# Designing a Three-Helix Minibinder Against ENY2

The target is ENY2, the transcription and mRNA export factor, a small protein that serves both gene activation and the export of messenger RNA from the nucleus. The structures described here are computed models, and whether a mutation helps, hurts or leaves binding unchanged is likewise a computed judgment, not a measurement.

Target sequence: MLHFIYETHCLCFFFFFFLRLKELLRAKLIECGWRDQVKALCKEVIKEKGLENVTVEDLVAGVTPKGRALVPDSVKKELLQRIKAFLSQHST

The site is mostly helical and strongly hydrophobic. Target residues Phe4, Leu11, Phe14, Phe15 and Phe18 supply a greasy, aromatic strip, extended by Leu79, Leu80, Ile83 and Leu87. Around it lie basic residues, among them Lys22, Arg26, Arg68 and Lys76, and the acidic Glu7 and Glu57.

The binder is an 86-residue minibinder of three helices.

Starting design: MKKKKKKKKIIKAFAKAFTIIIKIMSKKNPESLFEMLFFADIVEELLKELLESSDDEEQKEMIKAFLEAIKMMKKYLEVKIKEIEQ

Folding the sequences together gives this model.
């Protein structure tokens, strides 16, 4: 398979793979209660800023680093294995 | 080799295509921008780990290309999220 001929298809495959990983992560995080922990983080940001004043950027900045730390190592390992499989399929 | 120059062109084309797709998705649900940014952050971490552990130069180059794409995605998402705030 010629890597250079399907430049557009390569981007589509990577983007589709990325979206599939996102949905897998979302499902796994729902199963482990991560969403409840993230909701608590969001409530803390809203409390600090006030409901009338809080922005999406405030929530992103206040939640993303802590939310990342809350992802179980087992979920990260599964994502890593899937990334390795994808790379093998698209390497020589 | 030709493959290395093609990887840089692919990354630029990927960034343009990703930008268009994210615009479409963000019109439906601004919450999806946050989810995408969070996921991109995790994928970046995992790709960096793979890069450090890889012994295959061809695989390393592919990982580096995907890391560049992810970093561009994160920067674009951060800009779009700020635009919603403003």
């Amino acid at each position: 398979m010629l890597h250079f001929i399907y430049e557009t298809h390569c981007l589509c495959f990577f983007f589709f793979f990325f979206l599939r990983l996102k949905e897998l992560l979302r499902a796994k995080l729902i199963e482990c209660g991560w969403r409840d922990q993230v909701k608590a983080l969001c409530k803390e940001v809203i409390k600090e800023k006030g409901l009338e004043n809080v922005t999406v950027e405030d929530l992103v900045a206040g939640v993303t680093p802590k939310g990342r730390a809350l992802v179980p190592d087992s979920v990260k390992k599964e994502l890593l294995q899937r990334i390795k499989a994808f790379l093998s399929q698209h390497s020589t | 080799m030709k493959k290395k120059k093609k990887k840089k062109k692919i990354i630029k084309a990927f960034a343009k295509a990703f930008t268009i797709i994210i615009k479409i998705m963000s019109k439906k649900n601004p919450e999806s921008l946050f989810e995408m940014l969070f996921f991109a952050d995790i994928v970046e971490e995992l790709l960096k780990e793979l890069l450090e552990s890889s012994d295959d130069e061809e695989q390393k180059e592919m990982i580096k290309a995907f890391l560049e794409a992810i970093k561009m995605m994160k920067k674009y998402l951060e800009v779009k999220i700020k635009e919603i705030e403003q």

In the starting model, helix 1 of the binder lays Ile10, Phe14, Phe18 and Ile21 along the target's aromatic strip. Helix 2 adds Phe38 and Phe39, with Glu35 and Asp41 forming salt bridges to target Arg26 and Arg68. Helix 3 brings Met62, Phe66 and Met73. This design is the first reference; a mutant replaces it only by ranking better.

## 1. Phe18Tyr + Met73Trp

This mutant, altered in helices 1 and 3, ranks about level with the starting design by the score, so the reference stays. Binder Tyr18 keeps the contact with target Phe15 that Phe18 had. Trp73 reaches target Phe14 and Phe15 as well as Phe18, where Met73 touched only Phe18. Elsewhere, binder Phe34 loses Val60 and Ile70 loses target Phe18, while Phe38 gains Thr64. The broad indole probably adds contact that these losses offset.

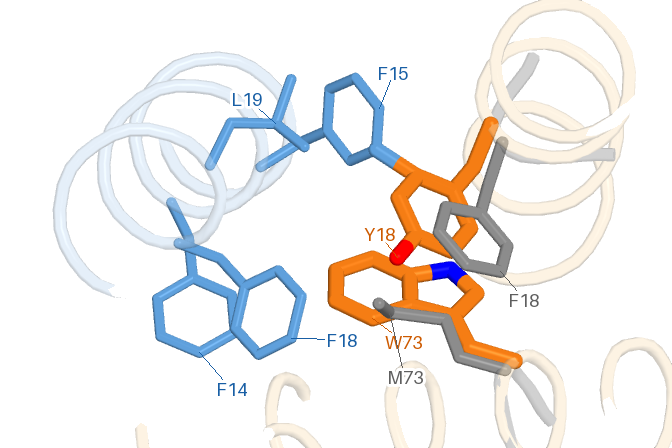
Phe18Tyr + Met73Trp, with target Phe14, Phe15, Phe18 and Leu19 in blue, the old binder side chains in gray and the new ones in orange. The close-ups each come from a single predicted structure, whose polar contacts are dashed; only those that persist from model to model count as bonds in the text.

## 2. Lys6Leu + Ile20Ala

Both mutations fall in helix 1, and the predicted affinity is essentially unchanged; the reference is kept. Lys6 rests against target Phe4, and Leu6 does the same. Position 20 has no steady target contact with either side chain. A likely reason for the tie is that the carbon chain of lysine can already cover an aromatic ring much as leucine does.

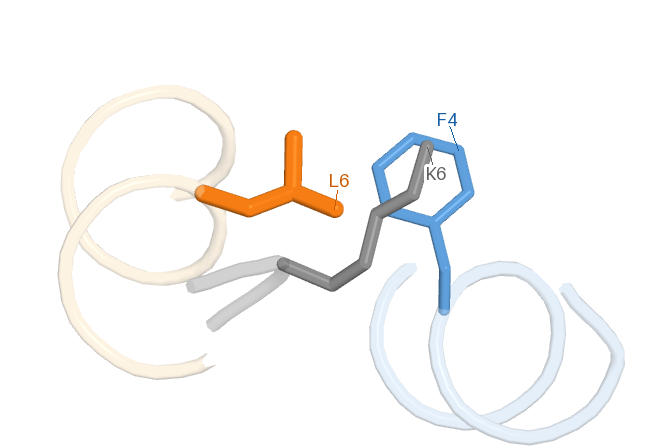
Lys6Leu, shown with target Phe4.

## 3. Ala13Lys + Phe34Leu

With one mutation in helix 1 and one in helix 2, this mutant is neither more nor less likely to bind, by the model, and the reference does not change. Position 13 makes no steady target contact before or after. Binder Phe34 packs against target Val60; the smaller Leu34 makes only light contact with Val56 and Val60. The loss of aromatic surface appears to be tolerated here.

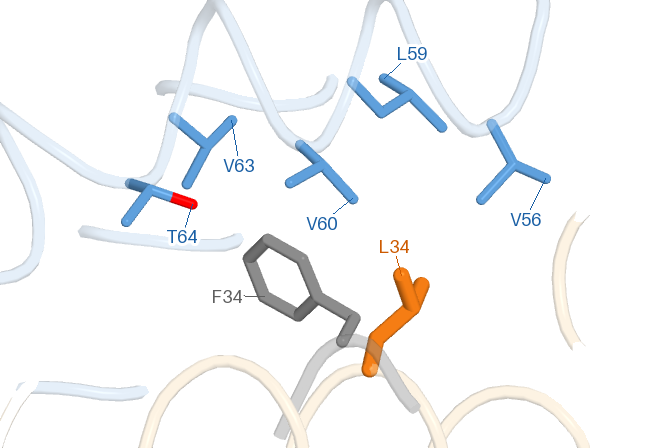
Phe34Leu, shown with target Val56, Leu59, Val60, Val63 and Thr64.

## 4. Lys3Asp + Glu35Ala + Asp41Thr

This mutant scores on a par with the reference, which therefore stands. That is striking, because two salt bridges disappear: Glu35 with target Arg26, and Asp41 with target Arg68. Ala35 touches nothing steadily, though Thr41 still lies against Arg68. Lys3 had only a slight contact with His3, and Asp3 has none.

Binder Ile42 gains Arg68, and the side chain of Glu85 hydrogen-bonds to the backbone of Glu57. Against that, Lys6 loses Phe4, binder Phe18 loses Phe15 and Val43 loses target Phe18. Salt bridges in water often add little net affinity, which may be why their loss costs so little in the prediction.

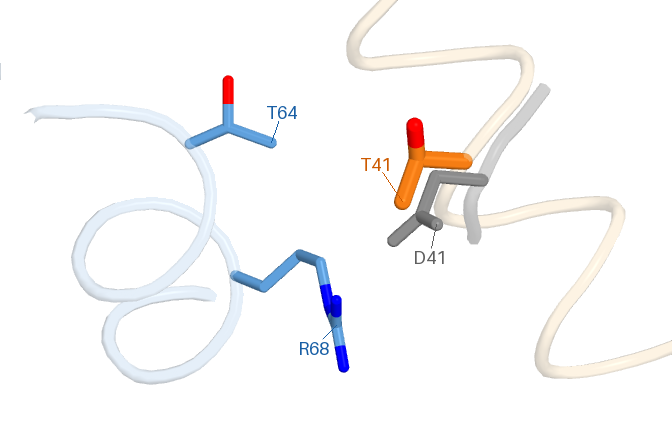
Asp41Thr, shown with target Thr64 and Arg68.

## 5. Lys3Ile + Ile42Trp

No real difference from the reference is predicted for this mutant, and it is not carried forward. In helix 2, Ile42 only grazes Leu25, Arg68, Val71 and Leu79, whereas Trp42 packs firmly on Arg68, Val71, Lys76 and Leu79. Ile3 has no steady contact.

The neighbors shift too. Ile21 gains Leu19, Phe38 gains Thr64 and Phe39 gains Leu79, but Phe38 loses Val71, Leu46 loses Leu80 and Leu50 loses Ile83. The bulk of tryptophan may win its own contacts at the expense of those beside it.

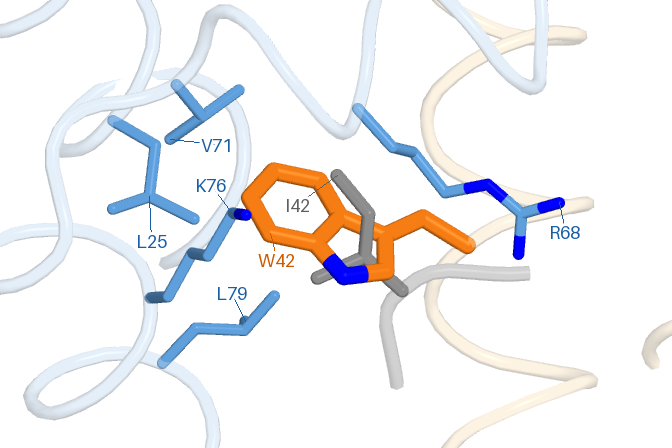
Ile42Trp, shown with target Leu25, Arg68, Val71, Lys76 and Leu79.

## 6. Met36Phe + Glu58Gln + Glu78Leu

This mutant ranks better than the starting design and becomes the new reference. In helix 2, Met36 packs on target Phe18 and Lys22; Phe36 keeps both and adds Leu19. In helix 3, Glu58 gives up its hydrogen bond to Thr92, and Gln58 touches Ser91 and Thr92 only lightly. Leu78 packs on Val56, where Glu78 had no steady contact.

Lys7 also forms a salt bridge with target Glu7, Phe14 reaches Thr8 and binder Phe18 reaches Leu11, while Ile70 loses target Phe18. Added hydrophobic surface plausibly drives the predicted gain, but the three mutations came together and cannot be credited separately.

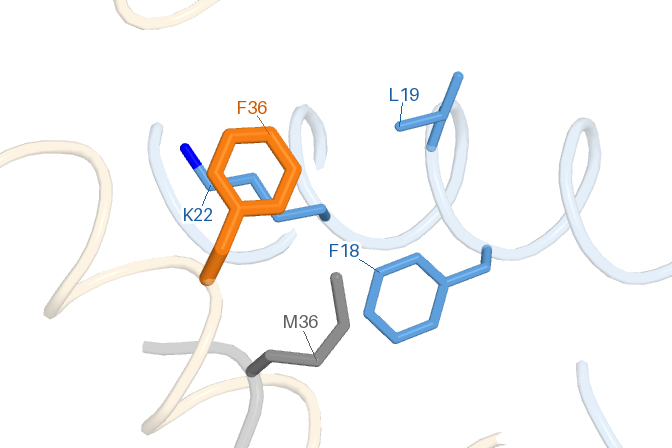
Met36Phe, shown with target Phe18, Leu19 and Lys22.

## 7. Phe39Thr

This single mutation in helix 2 is superior to the reference by the score and takes its place. On paper it removes a large aromatic side chain, yet Thr39 still contacts target Phe18, Lys22 and Leu25, losing only Leu21. Meanwhile binder Phe38 gains Leu25 and Leu29, and Ile42 now packs on Arg68. The inference is that a smaller side chain at 39 leaves room for its neighbors to sit closer to the target.

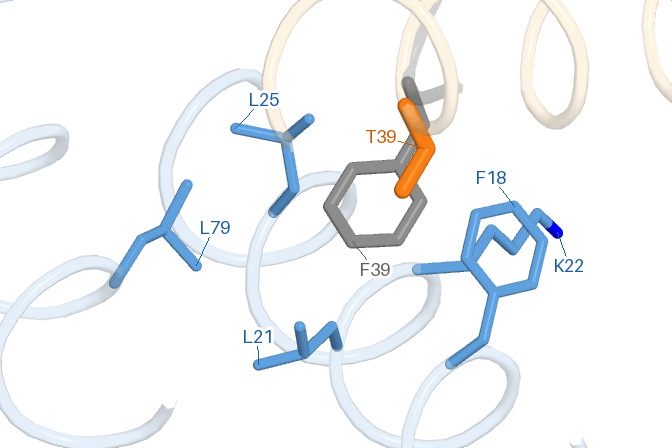
Phe39Thr, shown with target Phe18, Leu21, Lys22, Leu25 and Leu79.

## 8. Ile42Met + Glu85Phe

Predicted affinity rises by a large margin, and this mutant becomes the reference. In helix 2, Ile42 packs on Arg68 alone, while Met42 covers Arg68, Val71 and Lys76. In helix 3, Glu85 packs on Val56, and Phe85 merely brushes it.

The long, flexible methionine may suit this mixed surface of hydrophobic and basic residues. Contact alone is not a full explanation, since Trp42 reached the same three residues without a gain, though in an earlier background and alongside another mutation. Nor can the shares of positions 42 and 85 be separated.

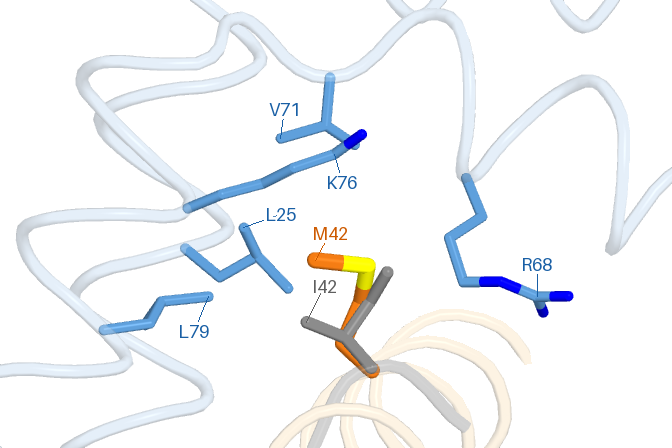
Ile42Met, shown with target Leu25, Arg68, Val71, Lys76 and Leu79.

## 9. Met62Leu

Swapping one hydrophobic side chain for another in helix 3 leaves the predicted ranking about where it was, and the reference remains. Met62 packs on Leu87, His90 and Ser91. Leu62 holds on to His90, gains Cys10 and gives up the other two. The similar hydrophobic character of the two side chains probably accounts for the tie.

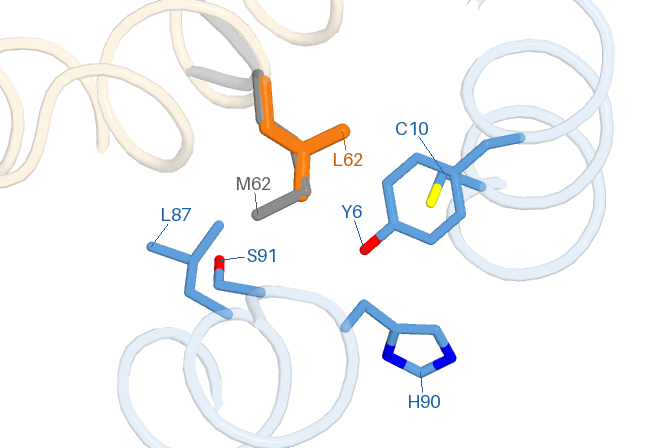
Met62Leu, shown with target Tyr6, Cys10, Leu87, His90 and Ser91.

## 10. Phe18Leu + Met42Ile + Glu45Pro

This mutant ranks far worse, and the reference is retained. Leu18 keeps target Phe15 but loses Leu11. Ile42 touches Leu25 and Arg68, giving up Val71 and Lys76. Pro45 has no steady contact, whereas Glu45 packs on Arg68.

The damage spreads: Met25 loses Leu19, Phe66 loses Cys10 and Ile70 loses target Phe18. Proline within a helix removes a backbone hydrogen bond and tends to bend it, a plausible contributor, though no single mutation can be blamed.

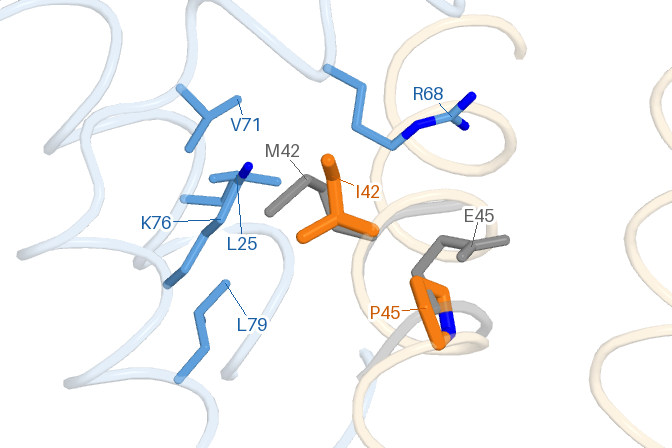
Met42Ile + Glu45Pro, shown with target Leu25, Arg68, Val71, Lys76 and Leu79.

## 11. Ile10Leu

By the model, this helix 1 mutant is as likely to bind as the reference, which stays in place. Ile10 packs on target Phe4; Leu10 does so too and adds Leu11. The two side chains are equal in size and both hydrophobic, so a small change in contact may simply be too little to shift the prediction.

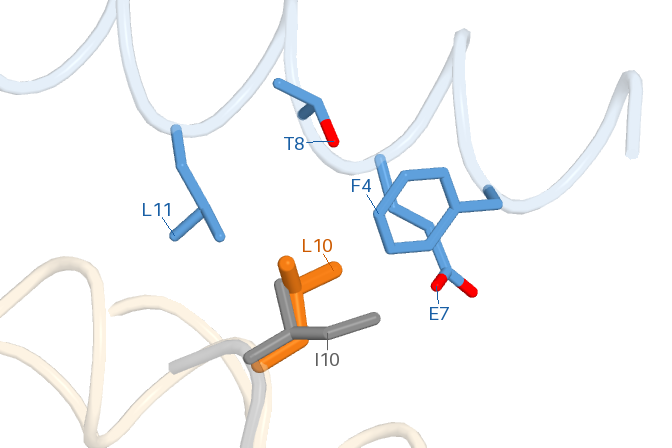
Ile10Leu, shown with target Phe4, Glu7, Thr8 and Leu11.

## 12. Glu61Arg

Reversing the charge at this helix 3 position produces no meaningful change in rank, and the reference holds. Neither Glu61 nor Arg61 makes a steady contact with the target. The position seems too remote from the site for its charge to matter much.

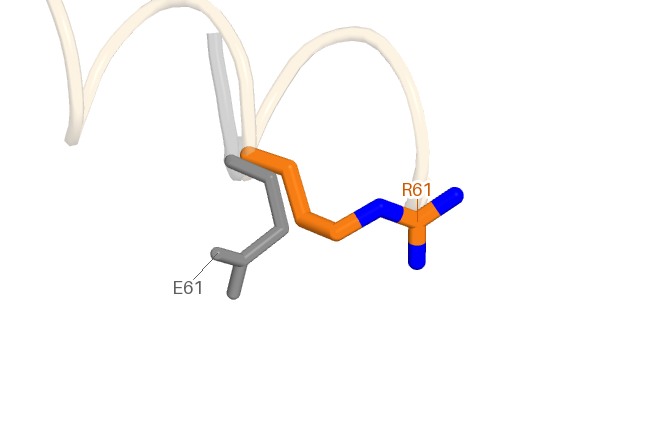
Glu61Arg; no target residue is close enough to be drawn.

## 13. Phe66His

This helix 3 mutant is inferior by the score, so the reference is unchanged. Phe66 sits among target Cys10, Leu11, Phe14, Phe86 and Leu87. His66 keeps only Phe14 and Phe86. Ile10 gains Thr8, but Met25 loses Leu19. The likeliest reason is that histidine's smaller, more polar ring fits these hydrophobic surroundings less well.

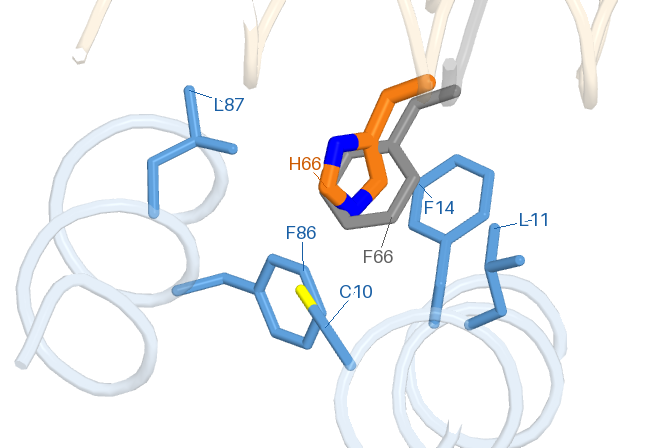
Phe66His, shown with target Cys10, Leu11, Phe14, Phe86 and Leu87.

## 14. Phe18Glu

Here a helix 1 aromatic gives way to an acid, and the mutant ranks worse than the reference, which is kept. Phe18 packs on target Leu11 and Phe15; Glu18 retains only Phe15. Placing a negative charge against hydrophobic residues is probably costly, because the charge must give up water. Tyr18, tried earlier beside Met73Trp, stayed aromatic and uncharged and showed no such fall.

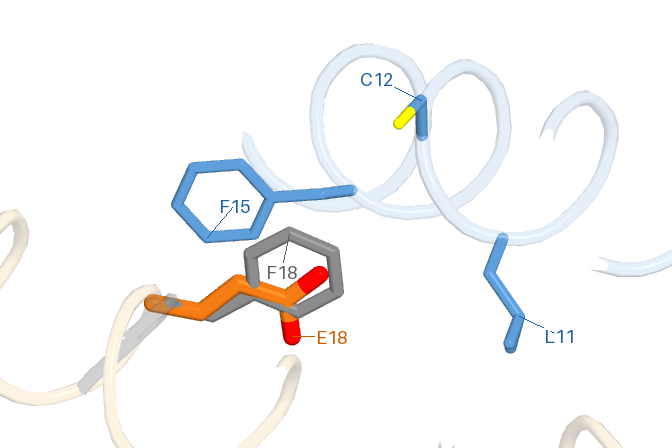
Phe18Glu, shown with target Leu11, Cys12 and Phe15.

## 15. Phe14Met + Ile22Val + Met62Pro

Predicted affinity falls steeply, and the reference stands. In helix 1, binder Phe14 loses Thr8, Leu11 and Cys12 on becoming Met14, which packs on target Phe14 instead. Val22 no longer reaches Phe15. In helix 3, Pro62 only skims Leu87 and Ser91 and leaves His90.

Lys7 loses its salt bridge with target Glu7, and Ile10 loses Phe4. New contacts from Ala17 to Leu11, Met42 to Leu79 and Val43 to Ile83 do not compensate. Since Leu62 was tolerated, proline's disruption of the helix is a reasonable suspect, but the three mutations remain entangled.

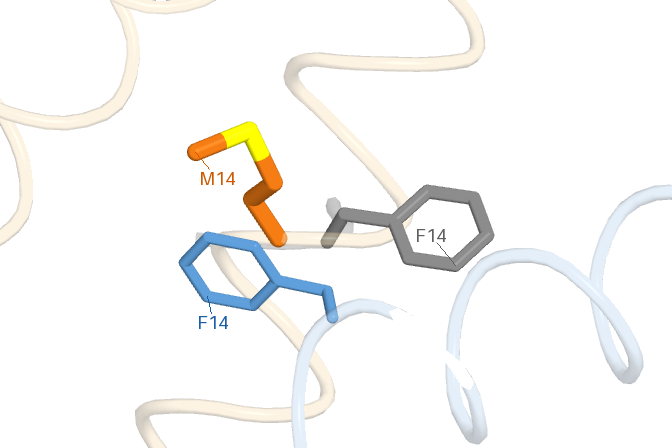
Phe14Met, shown with target Phe14.

## 16. Leu47Gln

This one helix 2 mutation makes the mutant far less likely to bind, by the model, and the reference is not replaced. Leu47 makes only light contact with target Phe14 and Ile83, and Gln47 keeps a light touch on Ile83. Met25 also loses Leu19, Phe66 loses Cys10 and Ile70 loses target Phe18. These changes look too modest to explain so large a fall. A polar amide may instead disturb packing within the binder itself, which the target contacts cannot confirm.

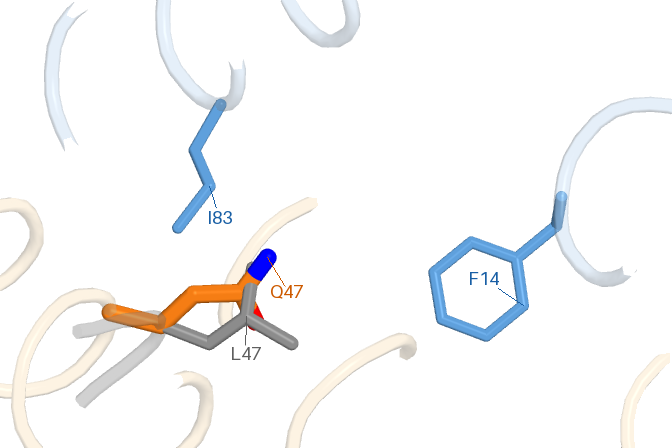
Leu47Gln, shown with target Phe14 and Ile83.

## The best design

The overall best is the mutant from trial 8, which carries Met36Phe, Phe39Thr, Ile42Met, Glu58Gln, Glu78Leu and Glu85Phe. It ranks far better than the starting design, and its interface is modelled with confidence.

Final design: MKKKKKKKKIIKAFAKAFTIIIKIMSKKNPESLFEFLFTADMVEELLKELLESSDDEQQKEMIKAFLEAIKMMKKYLLVKIKEIFQ

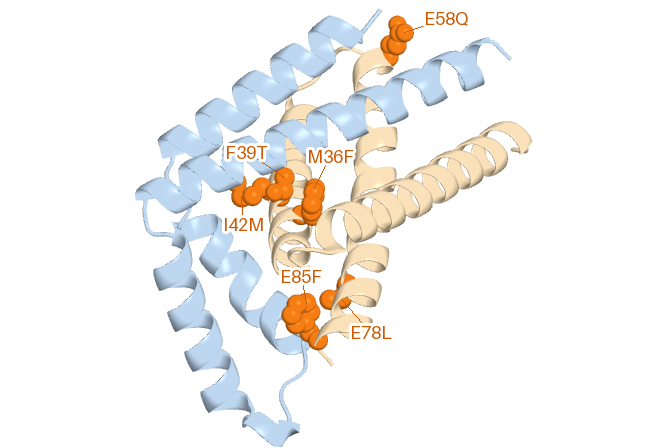
The whole final complex, with the target in pale blue, the binder in pale orange and the side chains that differ from the start as orange spheres.

## What this target wants from a binder

The predictions favor a broad hydrophobic face spread over three helices. On helix 1, position 18 wants an uncharged aromatic: glutamate alone lowers the ranking, while tyrosine passes in company. Phe14 makes rich contacts, but its replacement was tested only alongside other mutations. On helix 3, position 66 favors phenylalanine over histidine.

Helix 2 needs more variety. Position 39 does better with small threonine than with phenylalanine, beside a well-packed Phe38. Phe36 and Met42 belong to mutants that improved, so they are sensible choices whose separate value is unproven. Leucine at 47 should stay, although its target contacts do not show why.

Acidic residues such as Glu35 and Asp41 match the target's basic rim, yet removing both together cost nothing in the prediction, so they look helpful at most. Positions 10 and 62 accept a swap between similar hydrophobic side chains, and position 61 tolerates a reversed charge.

What the predictions advise against is charge or added polarity in the hydrophobic center. Proline inside the helices also deserves caution: both mutants that carried it fell sharply, though never with proline as the only mutation.